Stepwise Redesign of an Antibody Fv Against a DUF4065 Domain

The target is a DUF4065 domain-containing protein from Lactobacillaceae, and the sequence used here may be one domain of a longer protein. DUF stands for "domain of unknown function". The binder is an antibody Fv, a heavy-chain variable domain paired with a light-chain one. Nothing described here was made or tested in a laboratory: the structures and the effects on binding are all computed, so every outcome is a prediction.

Target sequence: MSMNELSQHILAVGSESKLAVTNLALQKVMYFSIRKYLKEHDPDEFIEEVYDTPFQTWQYGPVVPEIYFKFSVFGSMPIANLGKYKNQYAVFDDEIKKLLQENVFDLVGRSHQQSFWQKNRADGKNIDACYNLSNISDD

The site combines a helix with the loops beside it. The helix offers P65, E66, F69, K70, S72 and V73, a mostly greasy face with one acid and one base. On one side lie the loop residues Q56, W58, Q59 and Y60; G75 and S76 follow the helix, and F105, R121, I127 and D128 complete the surface.

Starting design, heavy chain then light chain: VH: QVQLQQSGPGLVKPSQTLSLTCAISGDSISSSYNWWNWIRQSPSRGLEWLGRIVISSKVYNDYALSVKSRITINPDTSKNQFSLQLNSVTPEDTAVYYCARSYPSIDDPFDIWGQGTLVTVSS VL: DIQMTQSPSSLSASVGDRVTITCRASQTILFDLAWYQQKPGKAPKLLIYAASTLQSGVPSRFSGSGSGTDFTLTISSLQPEDFATYYCQQGLGGPTFGQGTKVEIK

The predicted pose of the binder on its target:
């Protein structure tokens, strides 16, 4: 279980559903998929193993830096990689499809409404703070 | 105080390789998630971003489409430097070349620039 | 590529004037916009990032506004040292710059 595998799974769901996935969309879909899981379940071994590298509070909301750098070569264009589907992540499929159909800048705005992002980024702060699972599920 | 100091020849013959170096002082090339960039400026194209690298678990690079087939940017962590190599230059590559630092976490502003190097491509 | 278009390409103004420069992106960049000042023979200097955040050490007469596709740099009271060319730059995709606006002091 890893965040990298989740990112590959999201790309595969997007490819199968003929939904474009940009680097920014990938970051938001990972975040809000995990957040929905945490709203519906107490933290468990599954989500703790998935969450092996944290989101950070960036200006465009929560981002996993290593995954962001991996896909930076696509700029603002859809990621061409087809991804790799794994049945272990199928619990996220419905939310992934829903989120990939939303306006990515609305997702960014939604992430800005959470207190953890605001305390690190509001009022000109430039603090790259790591989210824990509680931070993701709060508010 | 972070400073970027450029070096390299100011005259290059057509079809040869343009090669510049940027030395970093007051910061580390491998510190937290900074992009290290090359940018050039000419009357015909204005300011033109060429490419960047970041040192994370490995070196990631990102090159402008217009130069992707000809450009290489390499780090030298032991010297705290990074380089530009642009192959097969023509007079259209004549410009002032800048190195610059940017931060992906605040949407890539270029907060520190080198002093600039005029490179003329001419016989 | 995301194209950045500045307006005007040049302007003349007097010391004390309010100066407004606009920048338009070819697609939404939300607030991913920086402004630079460049004087002849020098590298650009960062003034504003994230559309409206003033870089440390930049005088408060400089301000930025806008989001989405339309952005504005304002100099509230032009000073003699503000004679320069100003550039906008987006960072959502690979960085691209506007063509510049030259501000000349009458």
């Amino acid at each position: 279980m890893s965040m990298n595998e989740l990112s590959q799974h999201i790309l595969a769901v997007g490819s199968e559903s003929k939904l474009a996935v940009t680097n920014l969309a990938l970051q938001k879909v990972m975040y809000f998929s995990i957040r929905k899981y945490l709203k519906e379940h107490d933290p468990d071994e599954f989500i703790e193993e998935v969450y092996d590298t944290p989101f950070q509070t960036w200006q465009y909301g929560p981002v996993v830096p290593e995954i962001y750098f991996k896909f930076s070569v696509f700029g603002s264009m859809p990621i061409a990689n087809l991804g790799k589907y794994k049945n272990q992540y199928a619990v996220f499929d419905d939310e992934i499809k829903k989120l990939l159909q939303e306006n990515v800048f609305d997702l960014v705005g939604r992430s800005h409404q959470q207190s953890f992002w605001q305390k690190n980024r509001a009022d000109g702060k430039n603090i790259d703070a790591c989210y824990n699972l509680s931070n993701i599920s709060d508010d | 105080q972070v400073q970027l100091q450029q070096s390299g020849p100011g005259l290059v013959k057509p079809s040869q390789t343009l090669s510049l170096t940027c030395a970093i002082s007051g910061d580390s090339i491998s510190s937290s998630y900074n992009w290290w960039n090359w940018i050039r400026q000419s009357p015909s194209r204005g300011l033109e971003w060429l490419g960047r690298i970041v040192i994370s678990s490995k070196v990631y690079n990102d090159y402008a489409l217009s130069v992707k087939s000809r450009i290489t940017i390499n780090p030298d962590t032991s010297k705290n430097q990074f380089s530009l190599q642009l192959n097969s230059v023509t007079p259209e590559d004549t410009a002032v070349y800048y190195c610059a630092r940017s931060y992906p976490s605040i949407d890539d502003p270029f907060d520190i620039w080198g002093q600039g190097t005029l490179v003329t491509v001419s016989s | 590529d995301i194209q950045m278009t500045q307006s005007p390409s040049s302007l003349s103004a007097s010391v004390g004037d309010r100066v407004t420069i606009t920048c338009r992106a070819s697609q939404t960049i939300l607030f991913d916009l920086a402004w630079y000042q460049q004087k002849p023979g020098k590298a650009p200097k960062l003034l504003i990032y994230a559309a409206s955040t003033l870089q440390s050490g930049v005088p408060s007469r400089f301000s930025g506004s806008g989001s989405g596709t339309d952005f504005t740099l304002t100099i509230s009271s032009l000073q003699p040292e503000d004679f320069a060319t100003y550039y906008c730059q987006q960072g959502l995709g690979g960085p691209t710059f506007g063509q510049g606006t030259k501000v000349e002091i009458k």

Residues are numbered sequentially along each chain, not by an antibody scheme. In the starting model, heavy-chain Y33, W35, V54 and Y60 cover the helix around F69, while S56, S57 and Y60 hydrogen-bond to E66. Heavy-chain P104 and S105 sit by W58, and light-chain T28, L30 and F31 reach Y60 and F105. This design is the first running best.

The first mutant is heavy-chain S105Q, in the third heavy-chain loop. S105 packs against the target's W58, pairs backbone to backbone with Q59, makes a backbone hydrogen bond to R121 and another hydrogen bond to D128. The swap is predicted to be badly damaging, and the running best stays as it was. The model gives no trustworthy placement for Q105, so no new contacts can be read. Glutamine's greater bulk may be hard to fit here.

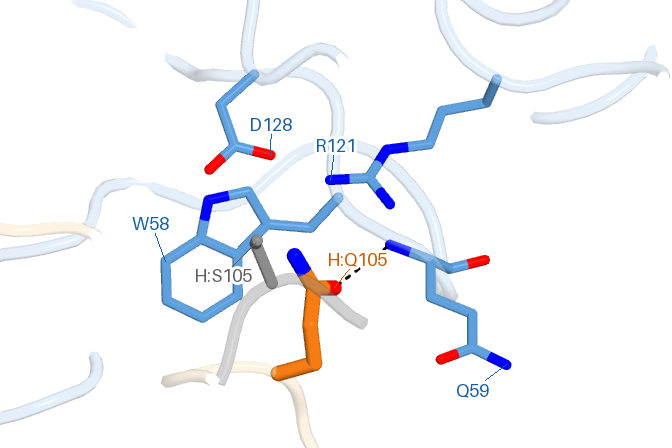
Heavy-chain S105Q, with the old side chain in gray, the new one in orange and target residues W58, Q59, R121 and D128 in blue. Throughout, dashed lines are the polar contacts of just the one model drawn; the text goes by what most predictions agree on, which may be fewer bonds.

The next mutant, S105Q/F31D, joins the same heavy-chain swap to one in the first light-chain loop. Light-chain F31 packs on the target's Q59 and Y60; heavy-chain S105 has the contacts just described. Together the swaps make a better predicted binder, which becomes the running best. Q105 now packs on W58 and I127 and keeps the backbone hydrogen bonds to Q59 and R121, though the one to D128 is gone. D31 replaces aromatic packing with a hydrogen bond to Q59. Since S105Q alone did so poorly, F31D evidently changes its prospects, perhaps because a smaller side chain leaves more room. F31D was never tried alone, so its separate effect is unknown.

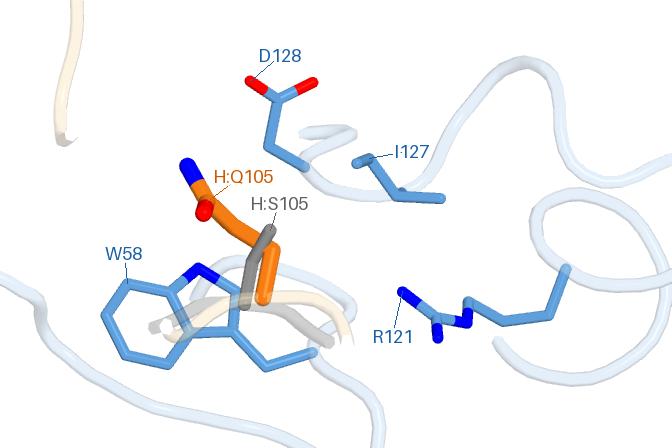
Heavy-chain S105Q in the S105Q/F31D mutant, with target residues W58, R121, I127 and D128.

Light-chain L30Y changes the neighbor of D31. L30 packs on the target's Y60 and F105, a greasy side chain between two aromatic ones. With tyrosine there, predicted affinity falls sharply, and the swap is dropped. Y30 still packs on F105 but loses Y60, and heavy-chain Q105 and I106 both lose their packing on I127. Heavy-chain D62 gains contacts with S72 and V73, which evidently do not make up for the change. The likely reason is size: the larger ring seems to fit less well than leucine.

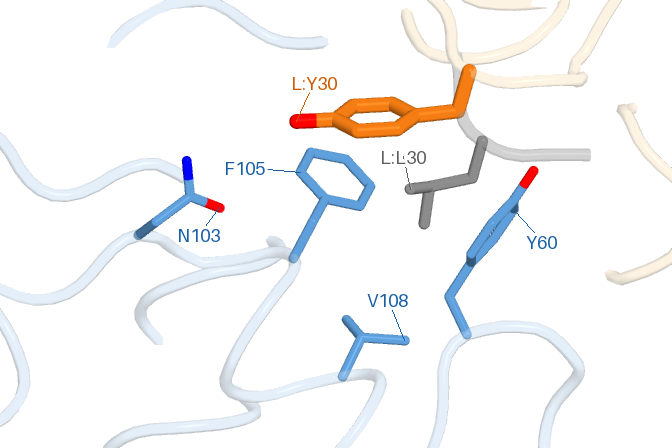
Light-chain L30Y beside target residues Y60, N103, F105 and V108.

Heavy-chain Y60K falls in the second heavy-chain loop. Y60 hydrogen-bonds to the target's E66 and packs on E66, F69 and K70, so it serves both the acid and the greasy face. The lysine mutant scores far below the running best in the predicted ranking, and Y60 is kept. K60 has no dependable modelled position. Lysine could in principle pair with E66, but it has no aromatic ring to lay against F69, and its charge matches that of nearby K70.

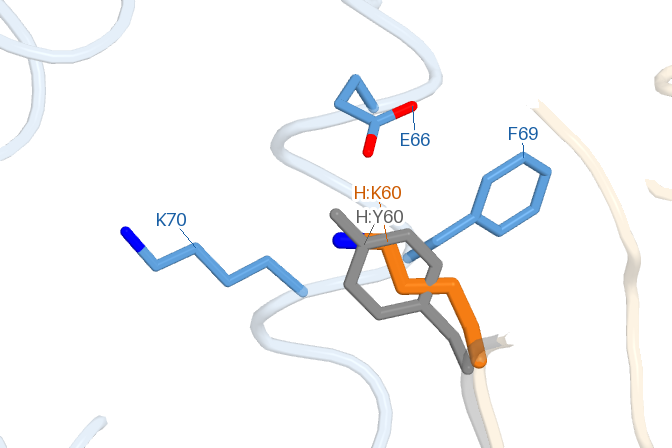
Heavy-chain Y60K, the mutant laid onto the earlier design's pose, with target residues E66, F69 and K70.

Heavy-chain N34I lies in the first heavy-chain loop, between Y33 and W35. N34 has no steady contact with the target. The swap is predicted to be advantageous, and I34 is carried forward. I34 does not touch the target either. What changes is elsewhere: heavy-chain D62 now hydrogen-bonds to S72 and to the backbone of V73, and packs on S72. The same contacts appeared in the failed L30Y mutant, so they cannot be the whole explanation, and the contacts leave the gain largely unexplained.

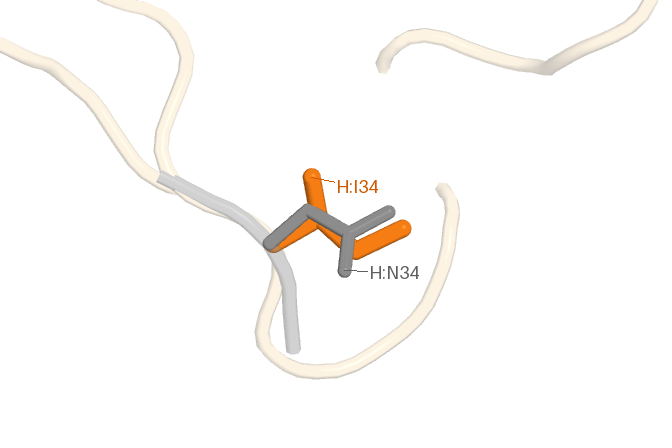
Heavy-chain N34I, with no target residue close enough to be drawn.

Light-chain G93Y is in the third light-chain loop, where G93 only grazes the target's G75 and S76. The tyrosine mutant is a poorer predicted binder, and G93 remains. Y93 packs on S76 and F105, so it adds contact without adding predicted affinity. Light-chain D32 also shifts from a side-chain to a backbone hydrogen bond with Y60. A bulky side chain may be crowding a spot that suits glycine.

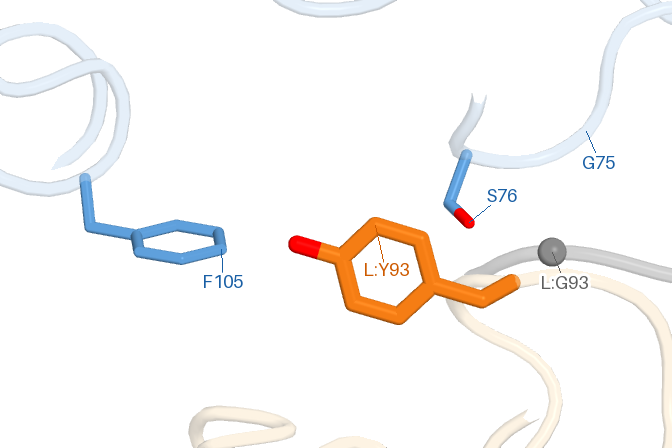
Light-chain G93Y near target residues G75, S76 and F105.

Heavy-chain D107G returns to the third heavy-chain loop. D107 packs on the target's Q59 and Y60. Removing its side chain brings a predicted gain, and G107 joins the running best. G107 itself has only a slight touch on Y60, and light-chain L92 loses its packing there. In exchange, light-chain D31 gains a hydrogen bond to Y60, while D32 again bonds to Y60 through its backbone instead of its side chain. One possible reason is that removing a negative charge eases the gathering of acids around Y60.

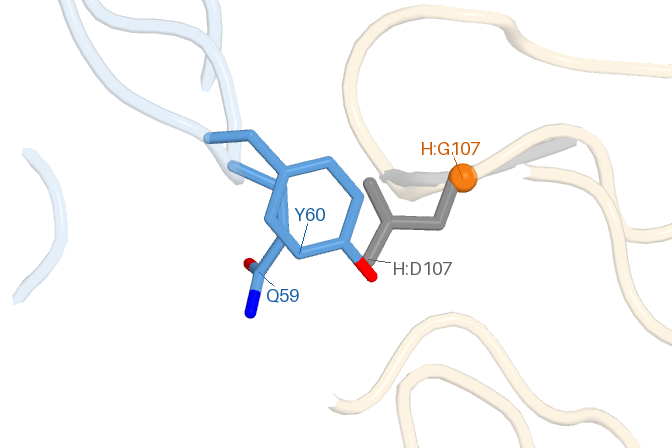
Heavy-chain D107G beside target residues Q59 and Y60.

Heavy-chain Y60I puts a greasy, branched side chain where Y60 bonds to the target's E66 and packs on E66, F69 and K70. This swap is predicted to be severely damaging, and Y60 stays. The whole pose shifts: I60 packs on F74 and M77 instead, and the hydrogen bonds from heavy-chain S56 and S57 to E66 are lost, as is the one from light-chain D31 to Y60. Isoleucine is greasy but cannot hydrogen-bond through its side chain, and like lysine it lacks the aromatic ring.

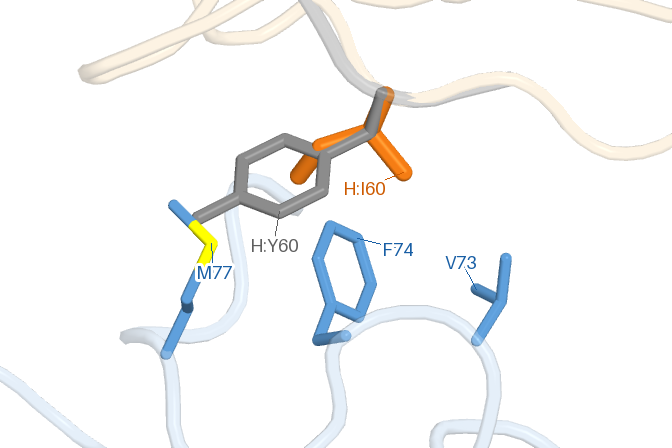
Heavy-chain Y60I, the old binder laid onto the new pose, with target residues V73, F74 and M77.

Light-chain G93I tests another large side chain at the glycine that skims the target's G75 and S76. It scores below the running best in the predicted ranking, so the glycine is retained. I93 packs on S76, and light-chain L92 regains Y60, but heavy-chain D62 loses its hydrogen bond to S72. Isoleucine is greasy and tyrosine is aromatic, yet both fall short here, which again points to bulk as the likely problem.

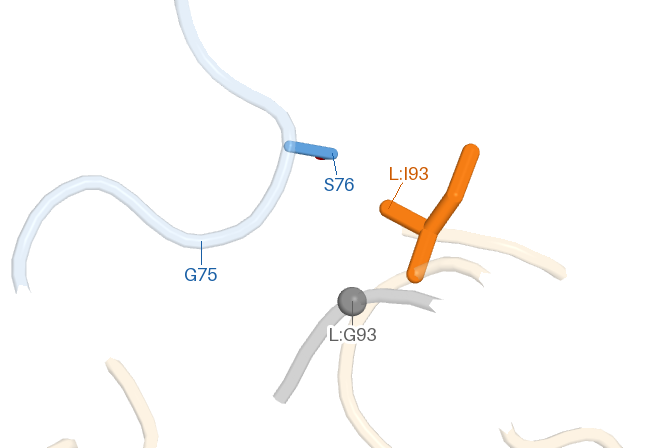
Light-chain G93I with target residues G75 and S76.

Light-chain D32N removes a charge while nearly keeping the side chain's size. D32 packs on the target's Y60 and hydrogen-bonds to it through its backbone. The swap is predicted to be tolerated, with essentially no change, and D32 is left in place. N32 makes the same contacts. That fits a position where the backbone does the bonding and the charge matters little.

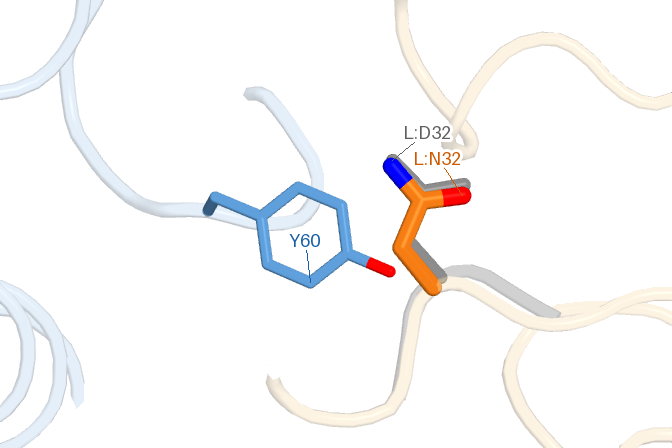
Light-chain D32N beside target residue Y60.

The mutant V54I/Q105H changes two heavy-chain loops. V54 packs on the target's F69; Q105 packs on W58 and I127 and has backbone hydrogen bonds to Q59 and R121. The pair makes a poorer predicted binder and is not kept. I54 still packs on F69, and H105 still packs on W58 and I127 and bonds to Q59, but its bond to R121 is gone, as is the packing of heavy-chain I106 on I127. Heavy-chain Y33 gains a hydrogen bond to Q56, and S56 packs on F69. The lost contacts lie around position 105, which hints at Q105H, but the two swaps were not separated.

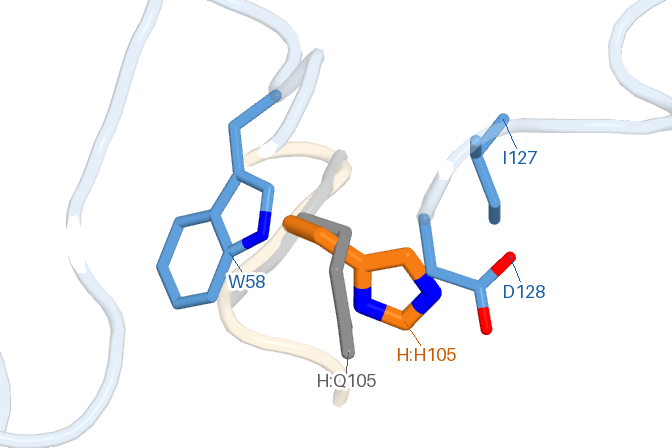
Heavy-chain Q105H in the V54I/Q105H mutant, with target residues W58, I127 and D128.

Y33D/S56Q changes two heavy-chain residues facing the helix. Y33 packs on the target's Q56, P65 and F69, and heavy-chain S56 hydrogen-bonds to E66. Predicted affinity falls steeply, and neither swap is adopted. No reliable placement emerges for D33 or Q56 of the heavy chain. An acid is a poor match for greasy P65 and F69, and would add negative charge near E66, but the share of each swap remains open.

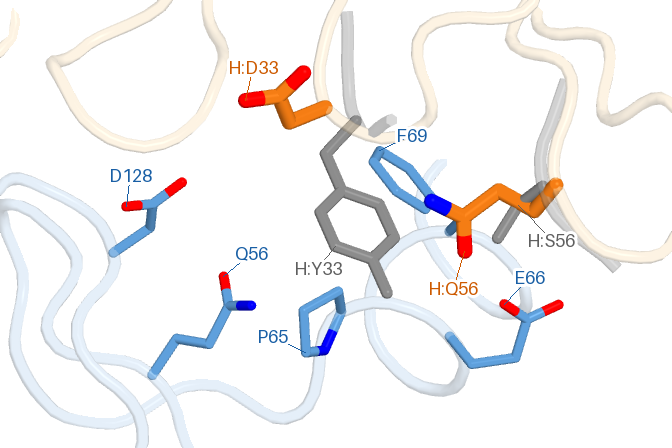
Heavy-chain Y33D and S56Q, the mutant laid onto the earlier design's pose, with target residues Q56, P65, E66, F69 and D128.

Heavy-chain D108Y places an aromatic ring where D108 makes only passing contact with the target's Y68. The outcome is a large predicted loss, and D108 is kept. Y108 does pack on Y68, heavy-chain Y33 hydrogen-bonds to Q56, and S56 packs on F69. Against that, heavy-chain D62 loses S72 and P104 loses F69. The bulkier ring may gain its own contact at the expense of better ones nearby.

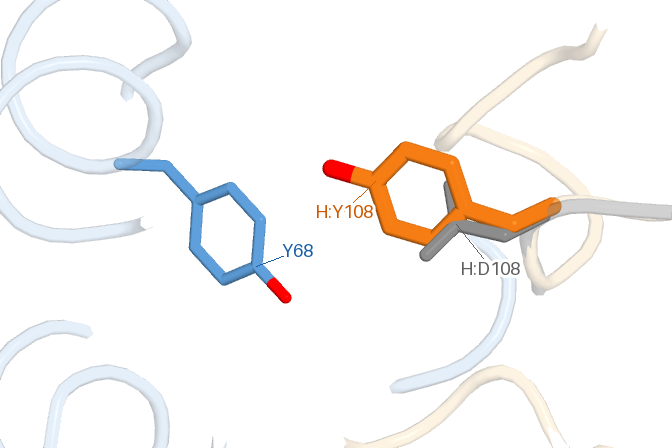
Heavy-chain D108Y against target residue Y68.

Light-chain L92F enlarges a side chain that lightly brushes the target's G75, S76 and F105. It is predicted to be neutral, about level with the running best, and is not carried forward. F92 packs on L24, S76 and F105. Both side chains are greasy, which may be why one stands in for the other, but the added packing brings no predicted benefit.

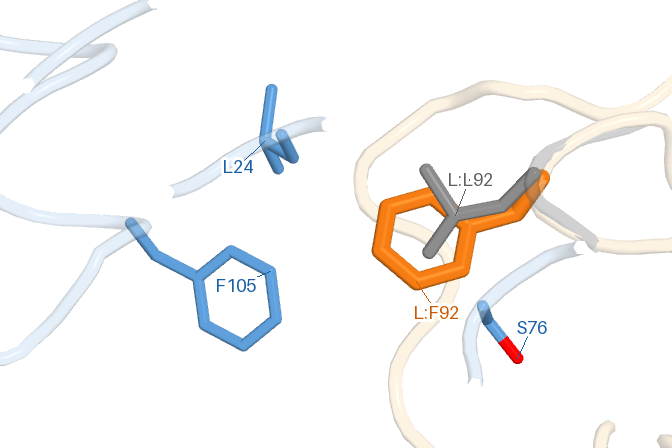
Light-chain L92F with target residues L24, S76 and F105.

Q105S/D32N restores serine at heavy-chain position 105 and repeats the light-chain D32N swap. Q105 packs on the target's W58 and I127 and bonds through its backbone to Q59 and R121; D32 packs on and bonds to Y60. The double mutant is a far poorer predicted binder, and the running best stands. Neither new residue has a placement worth interpreting. Because D32N alone was neutral, suspicion falls on Q105S, or on the two together. Serine is too short to offer glutamine's packing on W58 and I127.

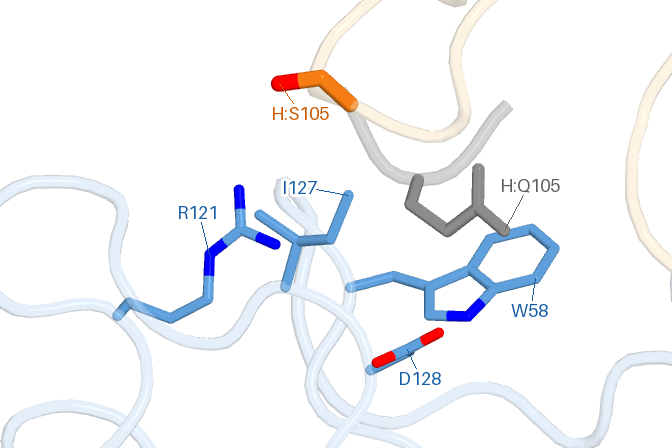
Heavy-chain Q105S in the Q105S/D32N mutant, laid onto the earlier design's pose, with target residues W58, R121, I127 and D128.

Heavy-chain P104L trades one greasy residue for another. P104 packs on the target's W58 and F69, between the loop and the helix. The swap is predicted to be strongly damaging, and P104 stays. L104 cannot be placed with any assurance. Greasiness alone is evidently not enough; proline's rigid ring may help to hold the loop in shape.

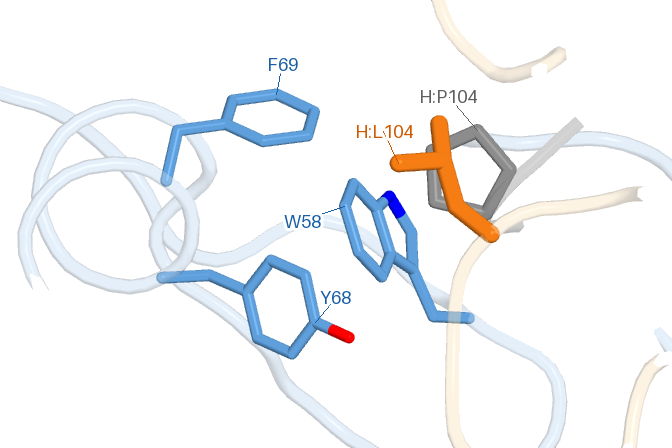
Heavy-chain P104L near target residues W58, Y68 and F69.

S56R/I106F alters two heavy-chain loops. S56 hydrogen-bonds to the target's E66, and I106 packs on I127. The mutant is predicted to be damaging, though not drastically, and both original residues remain. On paper the contacts improve: R56 forms a salt bridge with E66 and packs on F69, F106 packs on R121, G124 and I127, and heavy-chain Y33 bonds to Q56. Heavy-chain D62, however, loses its contacts with S72. The contacts do not settle why the result is worse, nor which swap is responsible.

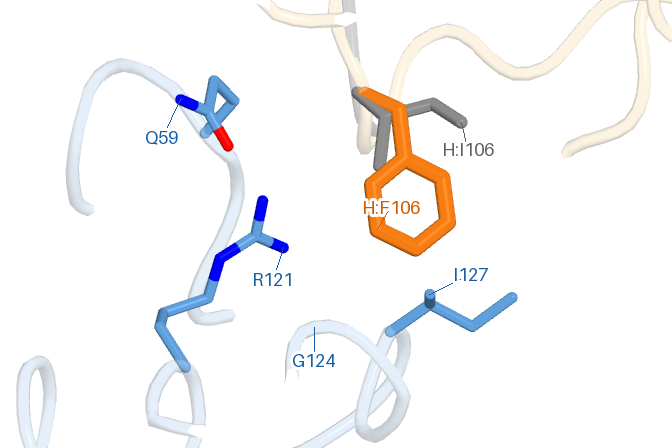
Heavy-chain I106F in the S56R/I106F mutant, with target residues Q59, R121, G124 and I127.

The overall best is therefore the mutant that carries heavy-chain S105Q, N34I and D107G with light-chain F31D. It is predicted to be a far better binder than the starting design, and its modelled interface is confident.

Final design, heavy chain then light chain: VH: QVQLQQSGPGLVKPSQTLSLTCAISGDSISSSYIWWNWIRQSPSRGLEWLGRIVISSKVYNDYALSVKSRITINPDTSKNQFSLQLNSVTPEDTAVYYCARSYPQIGDPFDIWGQGTLVTVSS VL: DIQMTQSPSSLSASVGDRVTITCRASQTILDDLAWYQQKPGKAPKLLIYAASTLQSGVPSRFSGSGSGTDFTLTISSLQPEDFATYYCQQGLGGPTFGQGTKVEIK

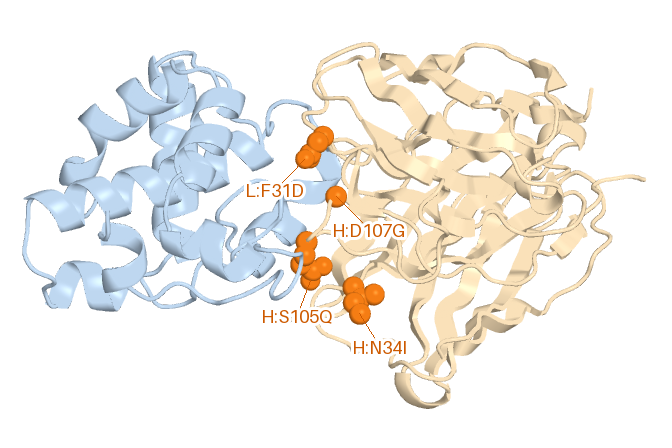
The whole final complex, target in pale blue and binder in pale orange, with the side chains that differ from the start as orange spheres.

What do the predictions favor against this target? Around the helix, they favor an aromatic side chain that can also hydrogen-bond at heavy-chain position 60, where Y60 serves E66, F69 and K70; neither a lysine nor an isoleucine replaces it. Y33 covers P65 and F69 and S56 bonds to E66, and changing both at once was very costly, though the blame is not divided. Even a salt bridge to E66 came with a loss when paired with I106F.

At the W58 edge, the predictions favor P104 and, beside light-chain D31, Q105. Position 105 depends on its surroundings: glutamine failed beside F31 and succeeded beside D31, while histidine and serine did worse in the later design, each with a second swap present. At 107, glycine is favored over aspartate.

On the light chain, L30 is favored over tyrosine between Y60 and F105. Position 32 accepts aspartate or asparagine, and position 92 leucine or phenylalanine. Position 93 is best left as glycine, since both larger side chains lowered the prediction. The broad caution is against filling space for its own sake: at light-chain 93 and heavy-chain 108, larger side chains gained contacts and still lost predicted affinity. And as I34 shows, a residue that never touches the target can still matter, even when the contacts do not say why.